The starting design is a 92-residue minibinder that lays its second strand alongside a strand of its target, a FeoA family protein from Hydrogenophaga, and rests its second helix on the neighbouring surface.

Target sequence: MSTASSPTCAGACPDARDTTPRTLDAWPLRTSAVLQGFAPVHDSEIRRTLHRLAELGFLPGEAVEIVARAGGRGGPIAVRVGGATFALRAHEAALLRVRELA

Starting design: SRSVKELIRELREAIARLGKGPAEENPGEYYTLKVGRDKDGDPLYLLFDPDEDTAEEIIELLEVALAVLAPDNPVRKVIERFLEEFRELAAQ

A model of the two together, with the target as the first chain:
Amino acid sequence: MSTASSPTCAGACPDARDTTPRTLDAWPLRTSAVLQGFAPVHDSEIRRTLHRLAELGFLPGEAVEIVARAGGRGGPIAVRVGGATFALRAHEAALLRVRELA
Amino acid sequence: SRSVKELIRELREAIARLGKGPAEENPGEYYTLKVGRDKDGDPLYLLFDPDEDTAEEIIELLEVALAVLAPDNPVRKVIERFLEEFRELAAQ
């Protein structure tokens, strides 16, 4: 008696989802997001930038939305938060971690 | 030749002459400039860093402002004029 082997799954493998935190600079246009947190602070320039953004209303829990991009990849974005729109540089937007608005 | 800081100040003055309007809370004296309303009617702000900004960075901020401002907003012509100025400065 030989043991029969069945073919295993073909074509439809389990999905491995990458759950890497996403930043605002990479977020799609006109898609609402929620500010989740900030990038790690490792020098005083980043701390000053985050402090300024927080004073303008970029705080965890706030809804944000990119309303325009300019300059192609790595260019600045216009971001709406709290009833105002701000032009942010890509490196500033990269300090803002976001997730989908539920 | 003029510096980035001098051109930023001139830009603020040119916009103020057009707006004569509500400097409704301008958060941060030198870091924030209200340039008008976007297409959805919300105020649009540019964020300058007078100690760190290069002409190239300002050019990029002004380009995104043009992408967002309403087509009839007179601030657009001011921004376009200053784009030329910053581009000349960047080419030096």

The binder's Pro43 and Tyr45 form backbone hydrogen bonds with target Thr85 and Ala87. On the helix, Glu60, Leu61 and Val64 cover a largely nonpolar patch that includes target Pro76 and Ala87. The binder's Asp38, Asp40 and Asp42 gather around target Arg80, while its Asp53 pairs with target Arg89.

All structures and binding outcomes here are computed, and none is measured. Each design is compared with the reference, the best design so far, which at first is the starting one.

## Design 1: Lys20 and Asp40

Carrying proline in place of Lys20 and glutamate in place of Asp40, the binder is predicted to attach about as firmly as before. Position 20 has no lasting target contact either way. Glu40 keeps the salt bridge to target Arg80 but not the one to Arg30, and binder Leu47 loses touch with target Phe86. Neither replacement is kept.

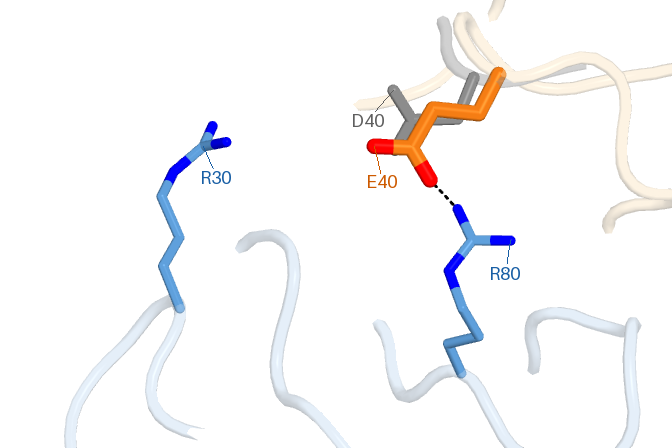
Glutamate in place of Asp40, with the old side chain gray, the new one orange, and target Arg30 and Arg80 blue. Here and below, any dashes link polar atoms that lie close in one sampled model; the text follows the consensus of the predictions, so the two can differ.

## Design 2: Asp40 and Leu61

In the variant with glutamine in place of Asp40 and phenylalanine in place of Leu61, predicted recognition of the target is poorer. Neutral glutamine gives up both salt bridges. Phe61 adds contacts with target Pro76 and Leu88, but binder Val64 leaves target Ile77 and Ala87. Lost charge, crowding by the ring or both may be responsible, and the reference stands.

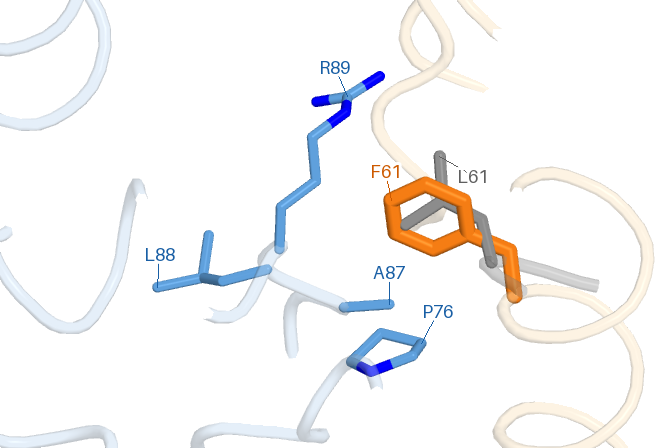
Phenylalanine in place of Leu61, with target Pro76, Ala87, Leu88 and Arg89.

## Design 3: Phe48

If you put glutamate in place of Phe48, modelled binding goes down. The backbone of Phe48 hydrogen-bonds to target Arg52, whereas Glu48 only grazes that arginine and forms no salt bridge. A side chain can influence where its backbone lies, so phenylalanine may help position this loop. Phe48 stays.

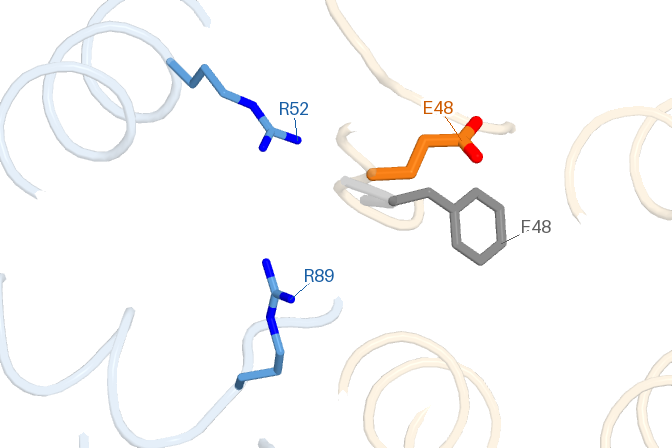
Glutamate in place of Phe48, with target Arg52 and Arg89.

## Design 4: Glu52

With aspartate in place of Glu52, predicted affinity holds steady. Glu52 lies near another negative charge, target Glu45, and the shorter aspartate withdraws from it. That repulsion apparently costs little, and the reference is unchanged.

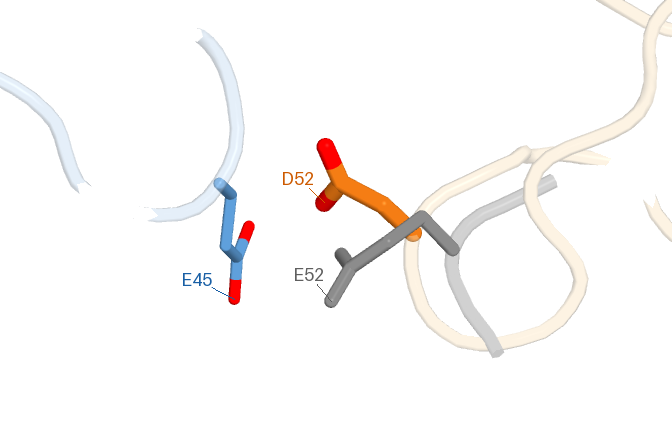
Aspartate in place of Glu52, with target Glu45.

## Design 5: Ala67

For threonine in place of Ala67, the computed change in binding is essentially none. Alanine only brushes target Ala68, and threonine, though a little larger, does the same. The replacement is not adopted.

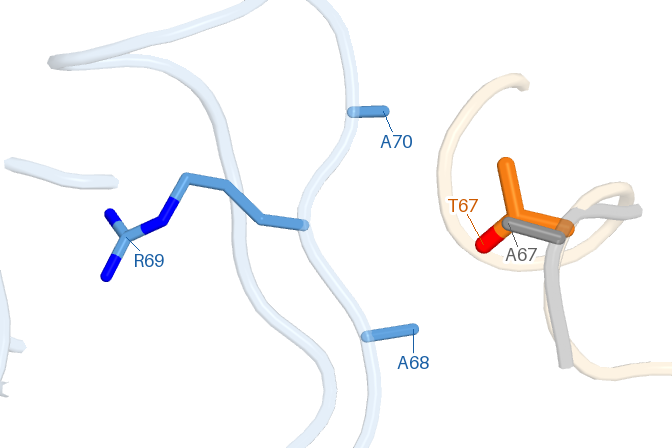
Threonine in place of Ala67, with target Ala68, Arg69 and Ala70.

## Design 6: Asp38 and Leu46

Carrying glutamate in place of Asp38 and phenylalanine in place of Leu46, the binder is expected to attach less firmly. Position 38 loses its salt bridge to target Arg80 and its hydrogen bond to target Thr85, and binder Asp40 loses its bridge to Arg80 too. Phe46 gains packing against target Ala87. Aspartate's shorter reach may suit this polar network, although the two replacements cannot be judged separately. Both are dropped.

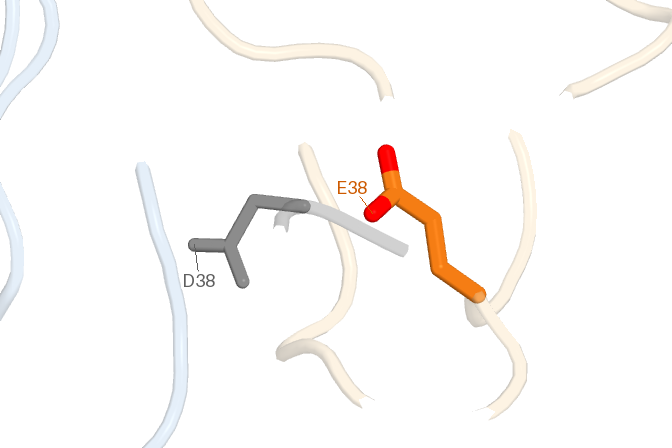
Glutamate in place of Asp38, with the old binder laid onto the new pose.

## Design 7: Asp42 and Ala67

In the variant with asparagine in place of Asp42 and leucine in place of Ala67, predicted recognition is better. Asn42 still rests against target Gly83 but gives up the salt bridge to Arg80. Leu67 settles onto target Ala68 and Ala70, where alanine made only a glancing contact with the first.

Burying more nonpolar surface is a plausible source of the gain, but neither replacement is tested alone. Both are carried forward in the new reference.

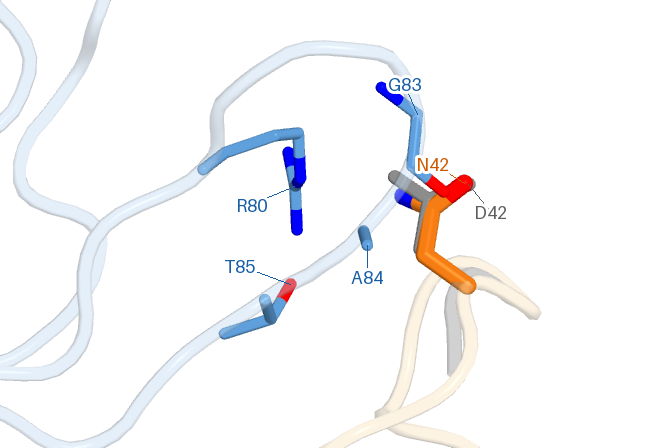
Asparagine in place of Asp42, with target Arg80, Gly83, Ala84 and Thr85.

## Design 8: Glu52 and Leu61

If you put glutamine in place of Glu52 and phenylalanine in place of Leu61, computed binding falls. Gln52 removes the like-charge pairing with target Glu45. Phe61 again reaches target Pro76 while binder Val64 loses target Ile77 and Ala87, and binder Val68 also comes off target Ala78. The recurring pattern suggests that the ring displaces the helix, though it never appears without a second replacement. The reference stands.

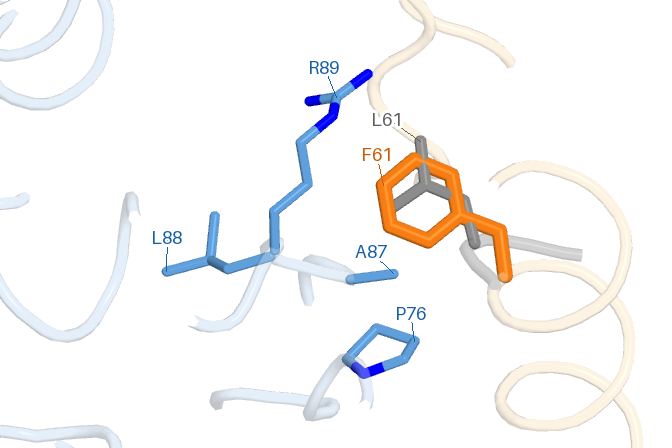
Phenylalanine in place of Leu61, beside target Pro76, Ala87, Leu88 and Arg89.

## Design 9: Glu25 and Tyr45

With lysine in place of Glu25 and valine in place of Tyr45, predicted affinity goes down. Neither residue at position 25 engages the target. Val45 preserves the backbone hydrogen bonds and the contact with target Phe86, but both it and binder Pro43 lose target Ala84. The missing aromatic ring is the likelier cause, and neither replacement is kept.

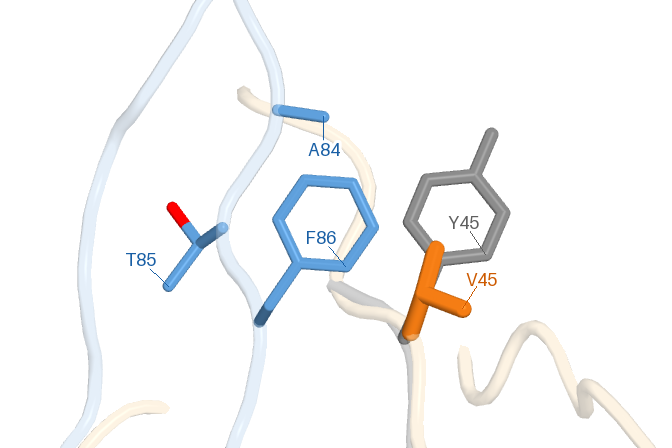
Valine in place of Tyr45, with target Ala84, Thr85 and Phe86.

## Design 10: Glu60

For glycine in place of Glu60, the predicted change in binding is an increase. Glutamate lies against target Pro76, whereas glycine only skims Pro76 and Ala70, so the contacts alone do not explain the gain. Removing a charged side chain from beside a nonpolar patch may spare the cost of shedding its water. Although glycine usually destabilizes helices, this design becomes the reference.

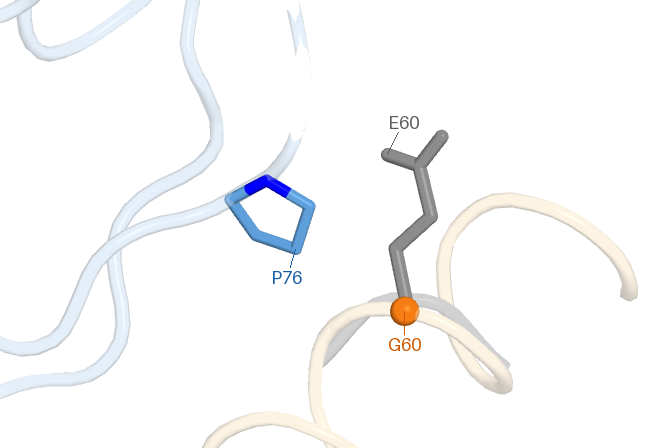
Glycine in place of Glu60, with target Pro76.

## Design 11: Asp40

Carrying glutamate in place of Asp40, the binder is predicted to attach with about equal firmness. In the current reference, Asp40 both leans on target Arg80 and forms a salt bridge with it. Glutamate retains the bridge, suggesting that this loop accommodates either length of acid. Asp40 stays.

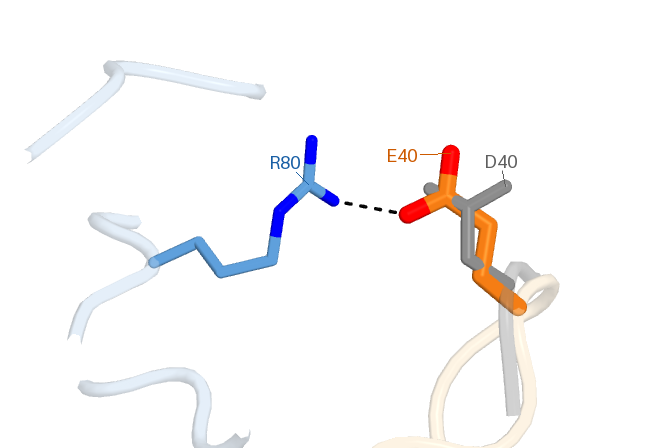
Glutamate in place of Asp40, with target Arg80.

## Design 12: Gly28 and Asp40

In the variant with aspartate in place of Gly28 and glutamate in place of Asp40, modelled recognition is intact. Position 28 loses only a faint contact with target Glu55, and Glu40 again pairs with target Arg80. With no clear gain, the reference remains.

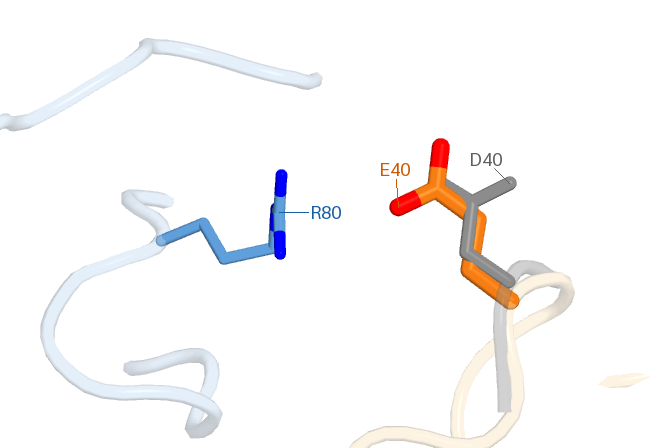
Glutamate in place of Asp40, beside target Arg80.

## Design 13: Pro50

If you put aspartate in place of Pro50, predicted binding stays put. Neither residue holds a contact with the target. Elsewhere, binder Tyr31 meets target Arg52 and hydrogen-bonds to target Glu55, and binder Glu57 forms a salt bridge with target Arg89. Extra contacts need not mean a better design, and Pro50 is retained.

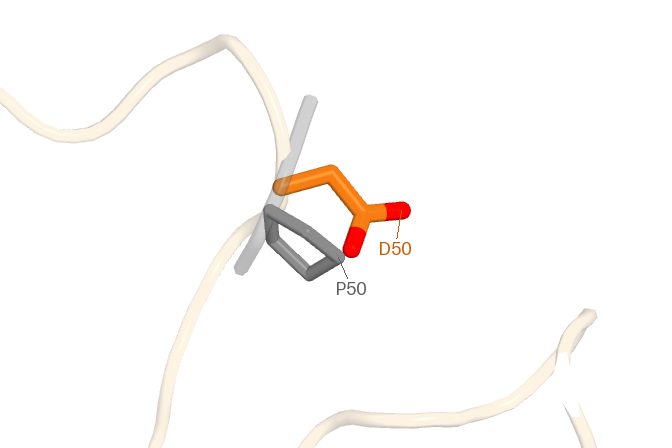
Aspartate in place of Pro50, with no target residue near enough to show.

## Design 14: Gly28

With aspartate in place of Gly28 on its own, computed affinity holds steady. A light touch on target Glu55 gives way to one on target Arg52, without a salt bridge, and binder Tyr30 gains a hydrogen bond to target Thr49. The reference keeps its glycine.

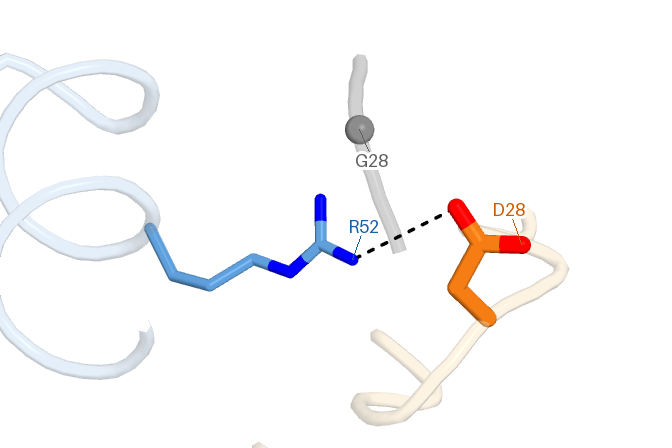
Aspartate in place of Gly28, with target Arg52 and the old binder laid onto the new pose.

## Design 15: Glu57 and Leu67

For asparagine in place of Glu57 and phenylalanine in place of Leu67, the predicted change in binding is a large decrease. Asn57 presses against target Arg89, which glutamate only grazed, but removes a negative charge from its vicinity. Phe67 keeps target Ala70 and trades Ala68 for Arg69. The ring may fit this spot poorly, or the charge may matter, but these modest shifts do not explain so steep a fall. Both replacements are dropped.

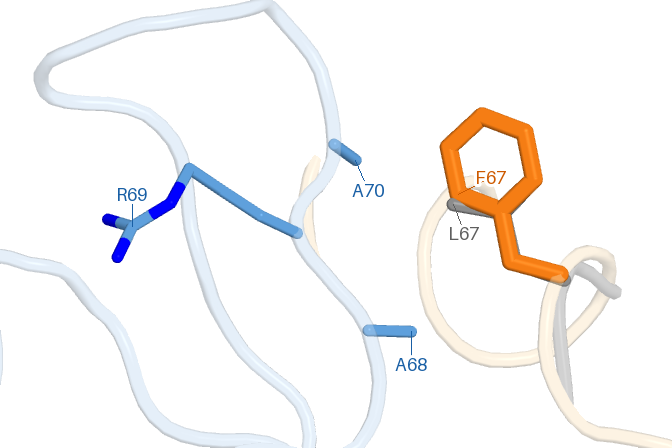
Phenylalanine in place of Leu67, with target Ala68, Arg69 and Ala70.

## Design 16: Asn73

Carrying aspartate in place of Asn73, the binder is expected to hold on about as firmly. This loop position makes no persistent target contact before or after, so the added charge has no evident partner. The reference is unchanged.

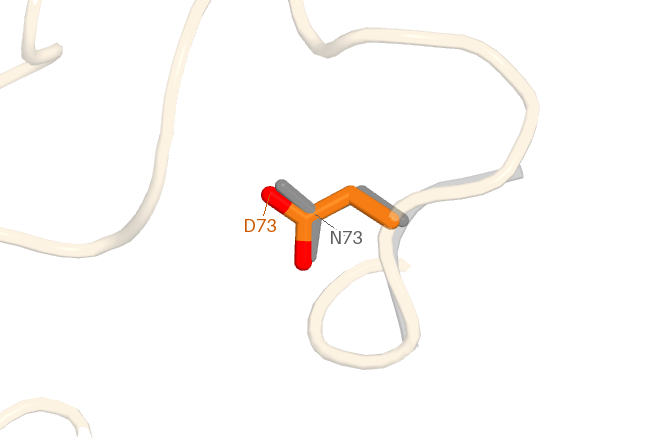
Aspartate in place of Asn73, with no target residue near enough to show.

## Design 17: Gly60 and Leu61

In the variant with glutamine in place of Gly60 and tryptophan in place of Leu61, predicted recognition is far poorer. Both new side chains press on target Pro76, and position 61 loses target Ala87. Binder Leu47 loses its backbone hydrogen bond to target Arg89, while binder Val64 and Val68 part from target Ile77 and Ala78, respectively. The combined bulk plausibly wedges the surfaces apart, and neither replacement is kept.

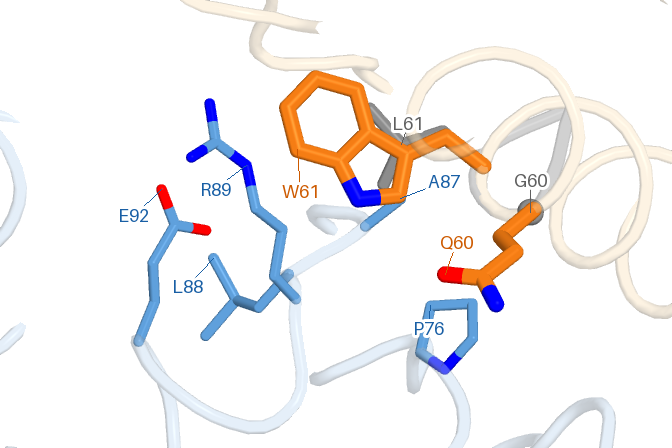
Glutamine in place of Gly60 and tryptophan in place of Leu61, with target Pro76, Ala87, Leu88, Arg89 and Glu92.

## Design 18: Asn42

If you put tyrosine in place of Asn42, modelled binding stays about level. Tyrosine keeps the contact with target Gly83 and also lies against target Arg80. There seems to be room for a ring here but little reward, so Asn42 stays.

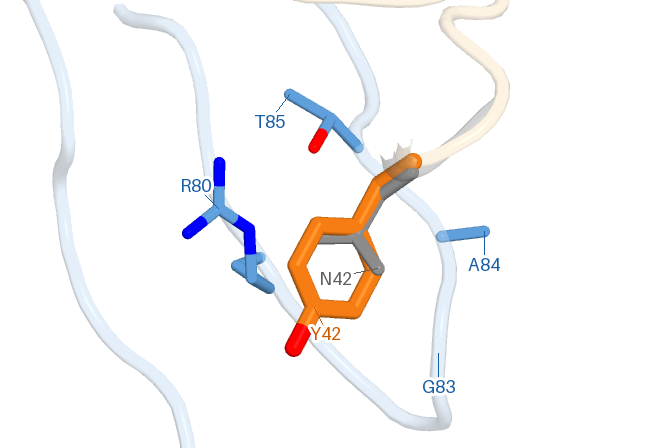
Tyrosine in place of Asn42, with target Arg80, Gly83, Ala84 and Thr85.

## The final design and what the target favors

The best design overall is design 10, with asparagine in place of Asp42, glycine in place of Glu60 and leucine in place of Ala67. It is predicted to bind far better than the starting design, and its interface is modelled with confidence.

Final design: SRSVKELIRELREAIARLGKGPAEENPGEYYTLKVGRDKDGNPLYLLFDPDEDTAEEIIGLLEVALLVLAPDNPVRKVIERFLEEFRELAAQ

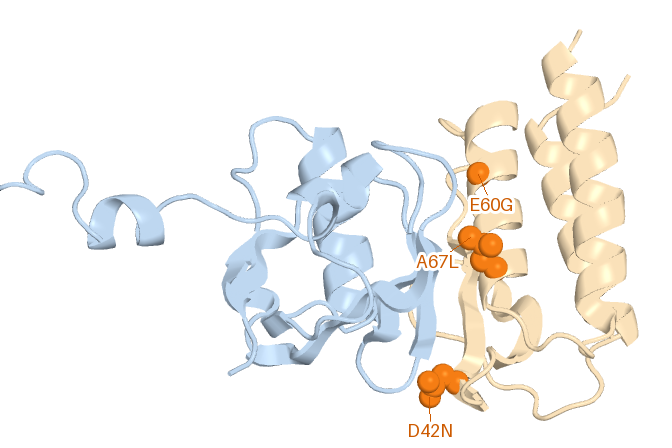
The final complex, with the target pale blue, the binder pale orange and the side chains that differ from the start as orange spheres.

The predictions favor a binder whose Pro43 and Tyr45 pair with the backbone of target Thr85 and Ala87, probably helped by tyrosine's ring against Ala84 and Phe86. Facing target Arg80, they appear to prefer aspartate at binder position 38 and accept either acid at 40, while 42 needs no charge. They also favor phenylalanine over glutamate at binder position 48, whose backbone meets target Arg52.

Along the binder's helix, the predictions favor close, moderately sized packing: glycine at 60, leucine at 61 and 67, and Val64 and Val68 left seated on the target's nonpolar patch. Aromatic rings at 61 or 67 are best avoided, since every design carrying one is predicted to bind worse, although each also carries a second replacement. Adding aspartate at the binder's loop positions 28, 50 or 73 brings no predicted benefit.